The target is the HTH dtxR-type domain-containing protein from the Terrabacteria group.

Target sequence: MTSSELNYLIKLDLLRKDNEIVRMTMLAKEAGVSKPSMLQALEKFEKMNILKKDDKNILFTEEGKKMFDDYKLLVDYIANHFIAHCHTKVEQALDDAINAVCAVSDECRNGLTNFIKQMVRK

Starting design, a 63-residue minibinder: MAEELKKAFRAALRNFKKNPNKNKNKRPLVALFFFFINELKKMGEVEEAEELREELIEVLEEQ

Predicted complex (target, then binder):
Amino acid sequence: MTSSELNYLIKLDLLRKDNEIVRMTMLAKEAGVSKPSMLQALEKFEKMNILKKDDKNILFTEEGKKMFDDYKLLVDYIANHFIAHCHTKVEQALDDAINAVCAVSDECRNGLTNFIKQMVRK
Amino acid sequence: MAEELKKAFRAALRNFKKNPNKNKNKRPLVALFFFFINELKKMGEVEEAEELREELIEVLEEQ
Repeated sequence: MTSSELNYLIKLDLLRKDNEIVRMTMLAKEAGVSKPSMLQALEKFEKMNILKKDDKNILFTEEGKKMFDDYKLLVDYIANHFIAHCHTKVEQALDDAINAVCAVSDECRNGLTNFIKQMVRK
Repeated sequence: MAEELKKAFRAALRNFKKNPNKNKNKRPLVALFFFFINELKKMGEVEEAEELREELIEVLEEQ
């Protein structure tokens, strides 16, 4: 998953908290991208069983929500570290965390996820 | 937990070393490597944290 794709899913999650119906045009506007670019990403997400459509409403699948929640946990934890220890502004810290999480291997992400989940269980 | 962090760090470092065209992600990845090192220090694994720091510096100097 690319950093742009993860950013689209983060925007979708935010929109779904405030809206019963999230259309492709709403998501494209929120993400600041063209409608054709968003359509291409949505087709990929559907093929990967990350997102589904109910009529025009864009939804997470159960599998997609679980995967997204793990990515978001990593991004938030790492961004908070950048703010606290690197004095990075919030917007830059979030962007850096998204880019780092997407640039590493599945082995690295899995190890980080397990570590963070163990820390939270304390 | 320390062994899980070391394993994840080295996996990320191997991938970083093999993919030189990932330079646009260099700053976020270097910051992430220091995140690993800091978490080991918080756990009291100072020797392991220093070991990983030396590995990172060696790779960065080859760049």

Every structure here is computed, and each change in binding reflects how a structure prediction model rates that variant's interface, not a measurement; whether any of these designs really binds is unknown.

## Step 1: A12L

A12 sits on the binder's first helix, where its small side chain rests against C108 of the target. The mutation A12L puts a much larger greasy side chain in the same place. Does the extra bulk add contact, or does it get in the way?

Prediction: A12L is expected to be a much weaker binder, so the starting design remains the working design. The model no longer settles on a pose it trusts, which leaves no new contacts to read. A likely reason is size: leucine may be too big for a spot that alanine fits.

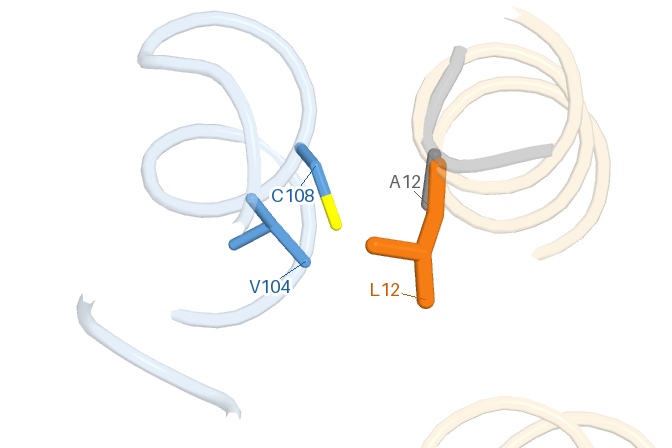
Close-up of A12L laid onto the earlier design's pose, with the old side chain in gray, the new one in orange and the target's V104 and C108 in blue. Each close-up shows one of several predicted models, with close polar atoms joined by dashes; the description keeps to bonds found in a majority of the models.

## Step 2: E39P

E39 is on the binder's second helix, and its side chain lies against the target's F115. The mutation is E39P. What does proline do at this point in the helix?

Prediction: the effect is strongly negative, and the working design is unchanged. Again no reliable pose comes back. Proline fits poorly inside a helix, so the mutation probably disturbs the helix itself as well as removing the glutamate that met F115.

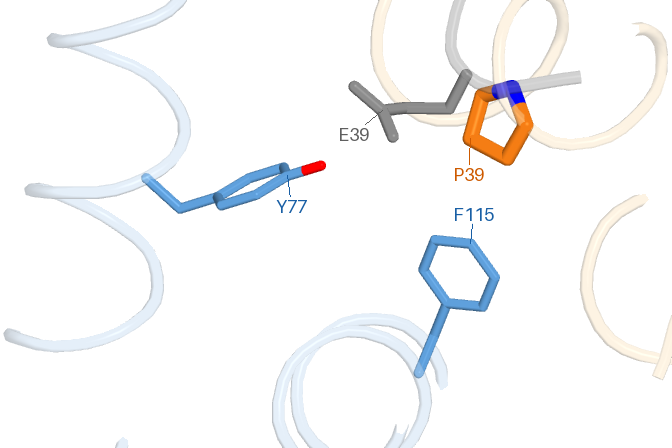
Close-up of E39P, with the target's Y77 and F115.

## Step 3: L5Q, N25D and F35Y

Three mutations arrive together. On helix 1, L5 touches the target's F115, and L5Q makes it polar. In the loop before helix 2, N25 rests against the target's A103, and N25D gives it a negative charge. On helix 2, F35 reaches the target's Y77, I78, H81 and L112, and F35Y adds a hydroxyl to its ring. Can the interface absorb all three?

Prediction: the triple variant ranks far worse, and the working design stays as it was. The model finds no pose it can stand behind. All three mutations add polarity at contact positions, which may be the trouble, but nothing here separates their effects.

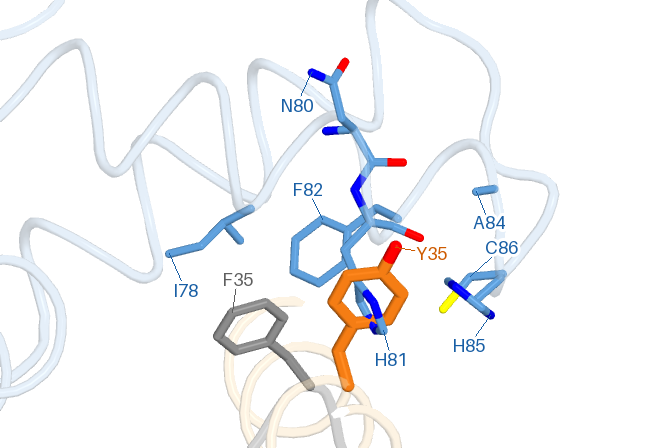
Close-up of F35Y laid onto the earlier design's pose, with the target's I78, N80, H81, F82, A84, H85 and C86.

## Step 4: R27N

R27, near the start of helix 2, forms a salt bridge with the target's D96. R27N swaps it for a shorter, uncharged side chain. How much does that one charge pair matter?

Prediction: R27N is expected to be a weaker binder, and it is not carried forward. The modelled pose is too uncertain to show what N27 does instead. The plain inference is that asparagine, having no positive charge, cannot replace the salt bridge to D96.

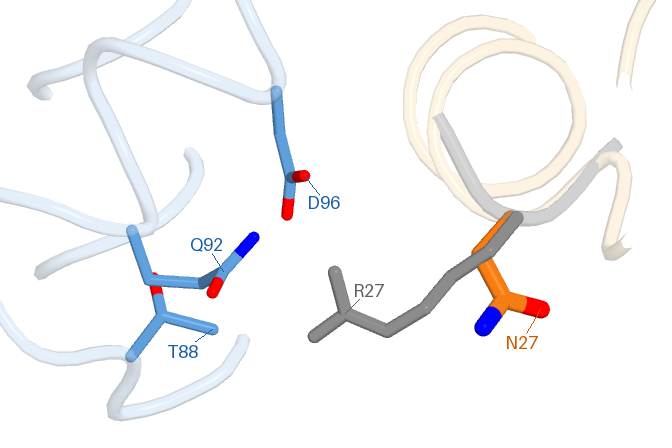
Close-up of R27N, with the target's T88, Q92 and D96.

## Step 5: E4L

E4 lies on helix 1 at the edge of the interface, in only light contact with the target's N114, F115 and Q118. E4L replaces its charge with a greasy side chain. Would leucine make better use of this spot?

Prediction: the mutation is predicted to destabilize the complex, and the working design does not change. No dependable pose emerges for L4. E4 had so little contact to lose that the contacts do not explain the drop.

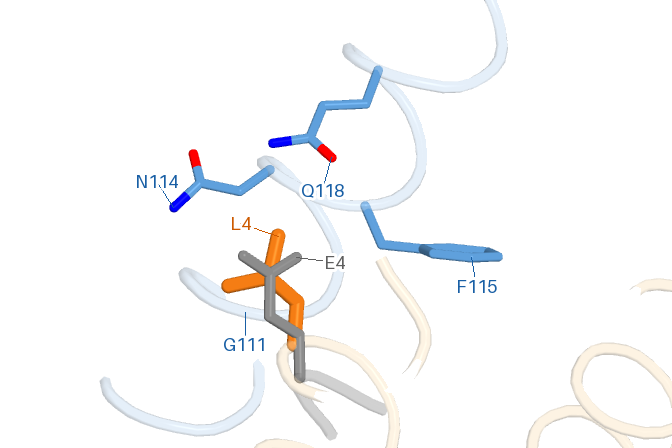
Close-up of E4L, with the target's G111, N114, F115 and Q118.

## Step 6: L5M

L5 comes up again, this time alone. It still rests on the target's F115, and L5M exchanges it for another greasy side chain of similar size. Is one as good as the other?

Prediction: L5M ranks far worse, and L5 stays in the working design. Once more the model offers no trustworthy placement. Methionine is more flexible than leucine and may hold less firmly against F115, though so large a drop is more than that single contact explains.

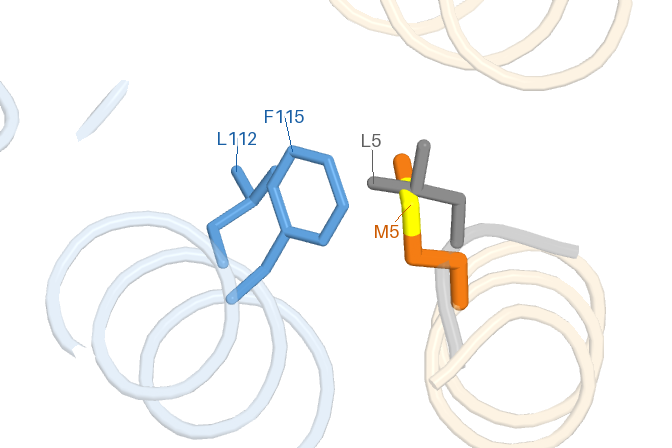
Close-up of L5M, with the target's L112 and F115.

## Step 7: N38D

N38, on helix 2, lies against the target's H81. N38D keeps nearly the same size and shape but brings a negative charge. What does the charge do beside a histidine?

Prediction: the effect is positive, and N38D joins the working design. D38 still lies against H81 and now also forms a hydrogen bond with it. An acidic side chain is a natural partner for histidine, which can carry a positive charge, and that probably helps.

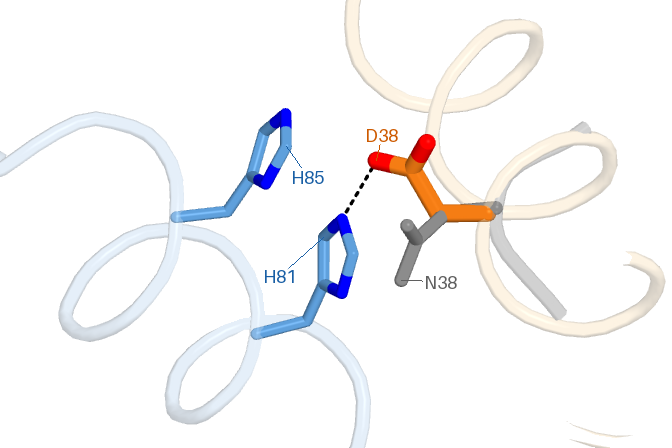
Close-up of N38D, with the target's H81 and H85.

## Step 8: N15T

N15 is toward the end of helix 1. In the starting design its side chain hydrogen-bonds to the backbone of the target's A103, but in the current working design it only grazes that residue. N15T brings in a smaller, branched side chain. Does it matter at so thin a contact?

Prediction: N15T is expected to be a much stronger binder, and it is carried forward. Yet T15 makes only slight contact with the target's A103 and S105. Contacts this light do not account for a gain this large, so the cause remains open.

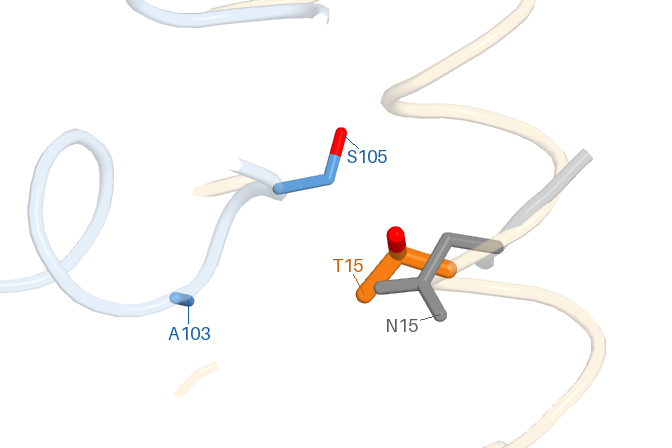
Close-up of N15T, with the target's A103 and S105.

## Step 9: F35Q

F35 touches the target's Y77, I78, H81 and L112 from helix 2. F35Q takes away the ring and leaves a polar side chain. Can glutamine stand in for it?

Prediction: the complex is predicted to be strongly destabilized, and F35 is kept. The model is not confident of any pose for the variant. Glutamine offers neither the aromatic ring nor the greasy surface that suits neighbors such as I78 and L112, which is the likely reason.

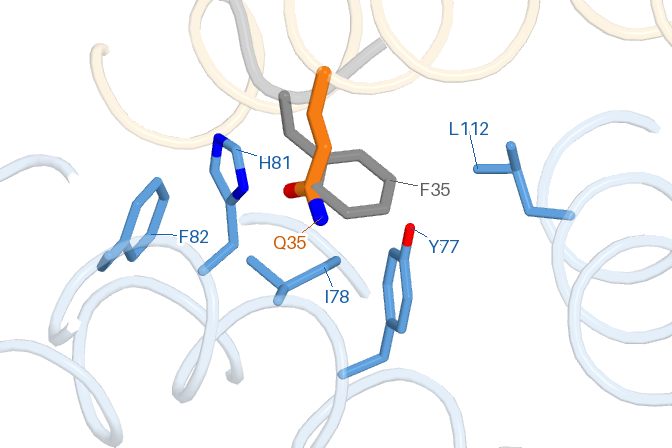
Close-up of F35Q, with the target's Y77, I78, H81, F82 and L112.

## Step 10: E4I

E4 now makes a hydrogen bond to the target's N114 in the working design. E4I gives up that bond for a branched, greasy side chain. Is this a good trade?

Prediction: the effect is neutral, and the working design keeps E4. I4 settles against the target's G111 and F115. Meanwhile, F35 loses its contact with L112 and M43 loses its contact with F115. The new greasy contact may simply offset what disappears.

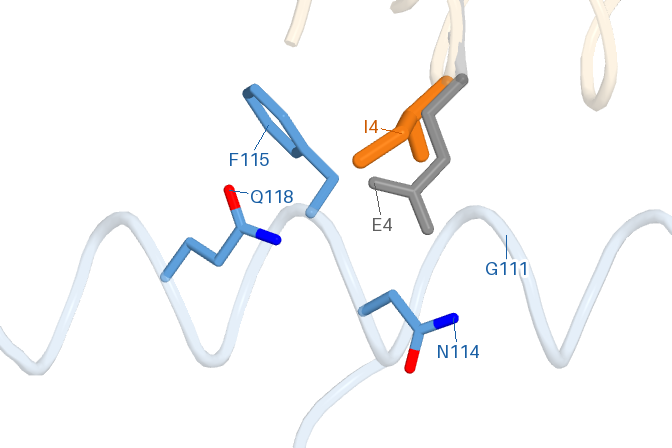
Close-up of E4I, with the target's G111, N114, F115 and Q118.

## Step 11: N25T, A31L and M43I

Three mutations are made at once. N25T changes the loop residue resting on the target's A103. A31L enlarges a small helix 2 side chain that touches the target's F82. M43I, farther along helix 2, reshapes a greasy side chain lying against the target's F115. What do they do together?

Prediction: the triple variant ranks better, and all three mutations enter the working design. T25 keeps A103, L31 touches D96 as well as F82, and I43 adds M119 to F115. Nearby, K24 gains a hydrogen bond to the target's S3 and contact with N99, while R27 touches D96 but no longer Q92. The larger L31 probably offers more surface, but no single mutation can be given the credit.

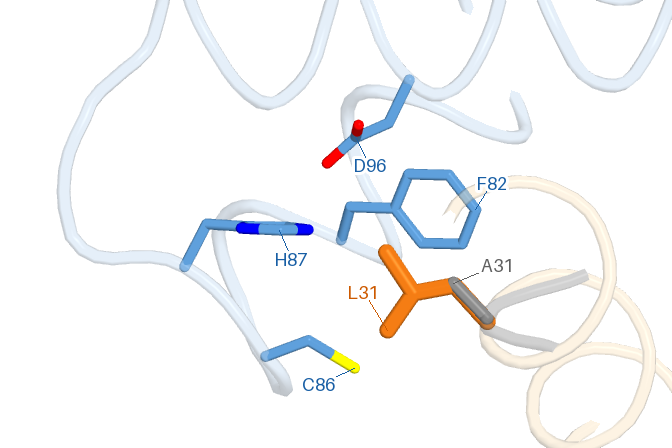
Close-up of A31L, with the target's F82, C86, H87 and D96.

## Step 12: A11S

A11 is a small helix 1 residue against the target's E107 and C108. A11S adds a single hydroxyl. Is there a use for it?

Prediction: the variant ranks about level with the working design, which therefore keeps A11. S11 holds both contacts and gains a hydrogen bond to the target's S105, while M1 loses its contact with M119. The small polar gain and the lost greasy contact may roughly cancel.

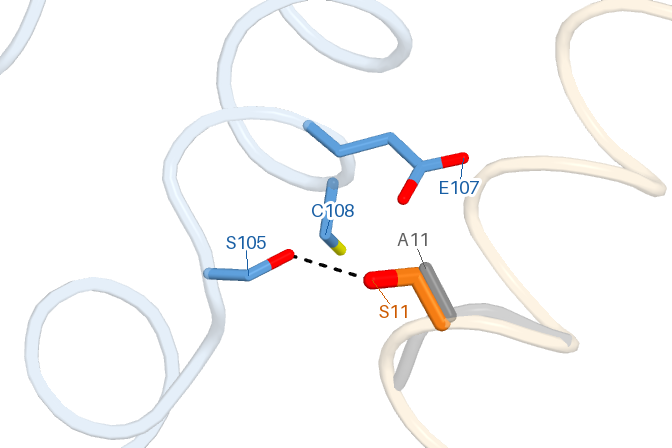
Close-up of A11S, with the target's S105, E107 and C108.

## Step 13: L32I

L32, on helix 2, touches the target's I78 and A100. L32I keeps the same atoms but moves the branch closer to the backbone. Does so subtle a change of shape register?

Prediction: L32I is expected to be a much weaker binder, and L32 remains. I32 keeps A100 but loses I78. Elsewhere, E4 loses its contact and hydrogen bond with the target's N114, and K24 loses its hydrogen bond to S3. Shape is the likely issue, since greasiness hardly changes.

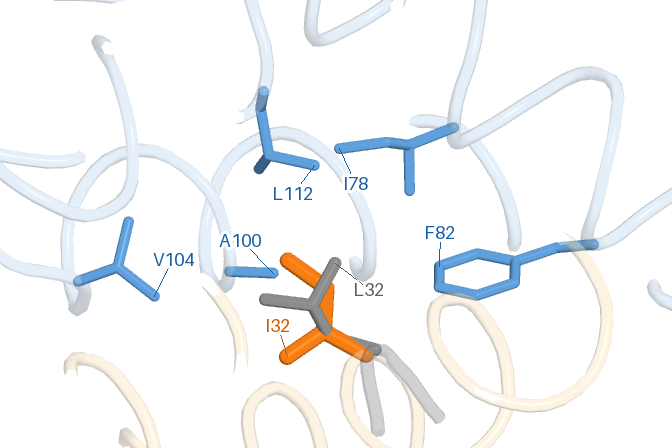
Close-up of L32I, with the target's I78, F82, A100, V104 and L112.

## Step 14: F35V

F35 still spans the target's Y77, I78, H81 and L112. F35V stays greasy but is much smaller and has no ring. Is greasiness enough?

Prediction: the effect is negative, and the working design keeps F35. V35 touches only H81 and F82. K42 gains a hydrogen bond to the target's H85, but E4 loses N114 and I43 loses M119. Valine is probably too small to cover the surface that phenylalanine does.

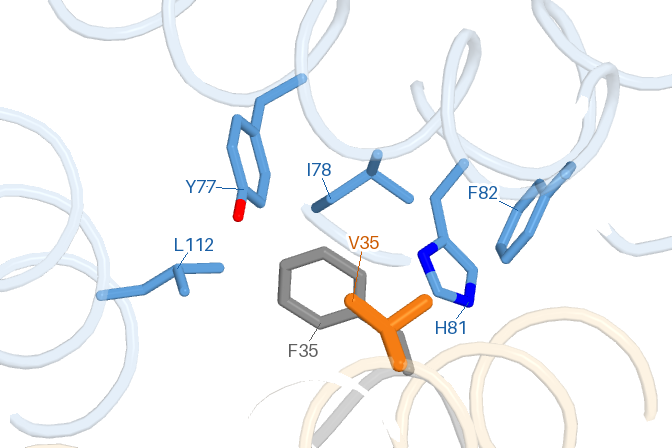
Close-up of F35V, with the target's Y77, I78, H81, F82 and L112.

## Step 15: E4I, K22N and K26Y

E4I returns with two companions. E4 touches the target's G111 and N114 and hydrogen-bonds to N114. K22, in the loop, and K26, at the start of helix 2, have no steady contact with the target; K22N and K26Y change both. Does the new company alter the result?

Prediction: no clear change is expected, and none of the three is carried forward. I4 rests on G111 and F115, giving up N114, while N22 and Y26 still make no steady contact. As before, greasy contact may stand in for the lost hydrogen bond.

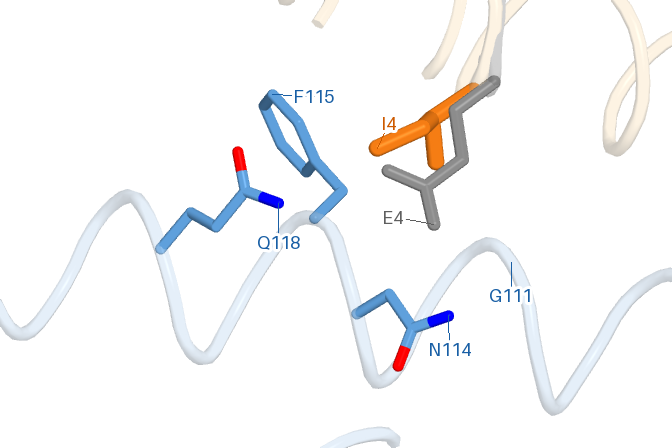
Close-up of E4I, with the target's G111, N114, F115 and Q118.

## Step 16: M1K, A8E and L32K

Three contact residues become charged. M1 touches the target's F115, Q118 and M119; A8 sits against C108; L32 covers I78 and A100. The mutations are M1K, A8E and L32K. How does the interface take them?

Prediction: this variant ranks far worse, and the working design stands. The model gives no pose worth trusting. Charges placed against largely greasy surface are a likely cause, though the three mutations cannot be told apart.

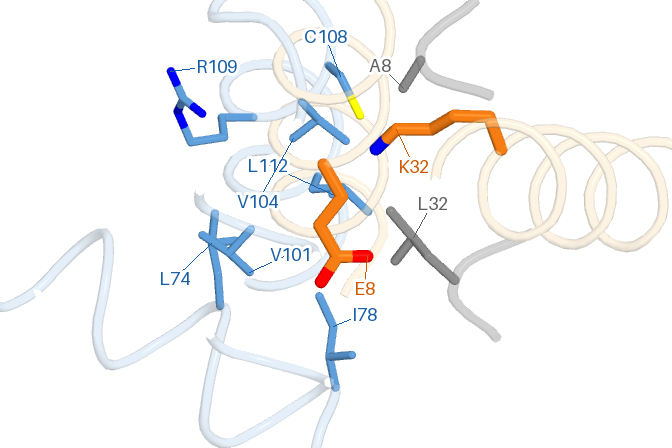
Close-up of L32K and A8E laid onto the earlier design's pose, with the target's L74, I78, V101, V104, C108, R109 and L112.

## Step 17: F36M

F36, beside F35 on helix 2, touches the target's C108 and L112. F36M replaces the ring with a flexible greasy chain. Does this position need its ring as well?

Prediction: the effect is neutral, so F36 stays. M36 keeps L112 but not C108, and A8 picks up a contact with L112. In exchange, F35 loses L112 and E4 loses its hydrogen bond to N114. Methionine is greasy enough to preserve part of the contact, which may be why little changes.

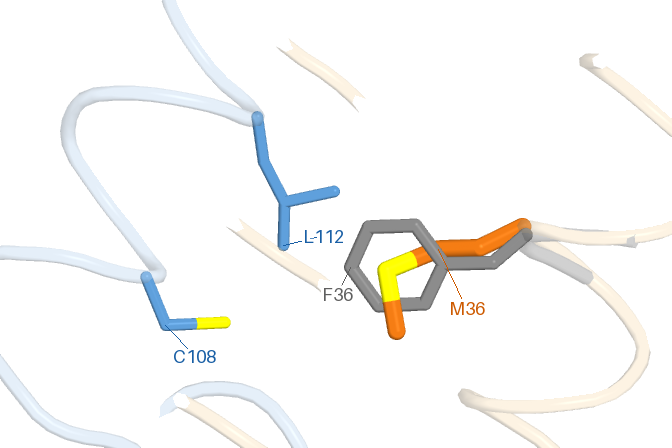
Close-up of F36M, with the target's C108 and L112.

## The final design

The best design overall is the working design after step 11, with N15T, N25T, A31L, N38D and M43I. It is predicted to be a much stronger binder than the starting design.

Final sequence: MAEELKKAFRAALRTFKKNPNKNKTKRPLVLLFFFFIDELKKIGEVEEAEELREELIEVLEEQ

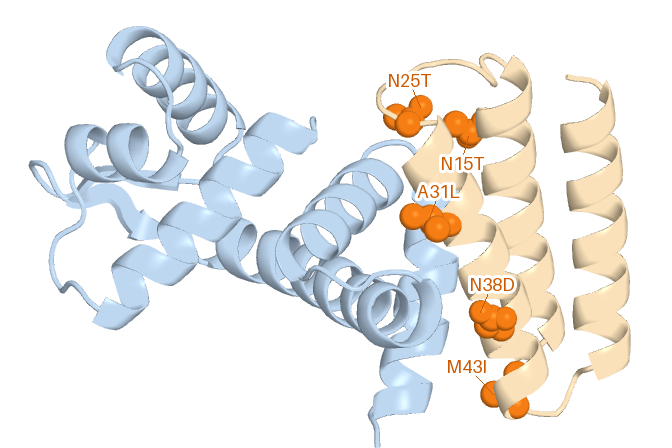
The whole final complex, with the target in pale blue, the binder in pale orange and the side chains that differ from the start as orange spheres.

## What this target wants from a binder

The predictions favor a greasy core on helix 2. F35 carries much of it, against the target's Y77, I78, H81 and L112: glutamine and valine both rank worse, and tyrosine does so in company. L32 also looks exacting, since even isoleucine costs a great deal. F36 is more forgiving and accepts methionine.

On helix 1, the predictions favor leucine at position 5 against F115, and a small residue at position 12 near C108. Position 11 tolerates serine as well as alanine.

Charge helps where it has a partner. R27 suits the target's D96, and D38 suits H81. Position 4 is less clear: leucine ranks worse in the starting design, while isoleucine is neutral in later ones. T15 is strongly favored, for reasons the contacts do not show. T25, L31 and I43 are favored only as a group.

What to avoid, on these predictions, is proline at position 39, bulk at position 12, and the loss of the ring at position 35. Polar or charged replacements at the greasy contacts also look unwise, though much of that evidence comes from mutations made together.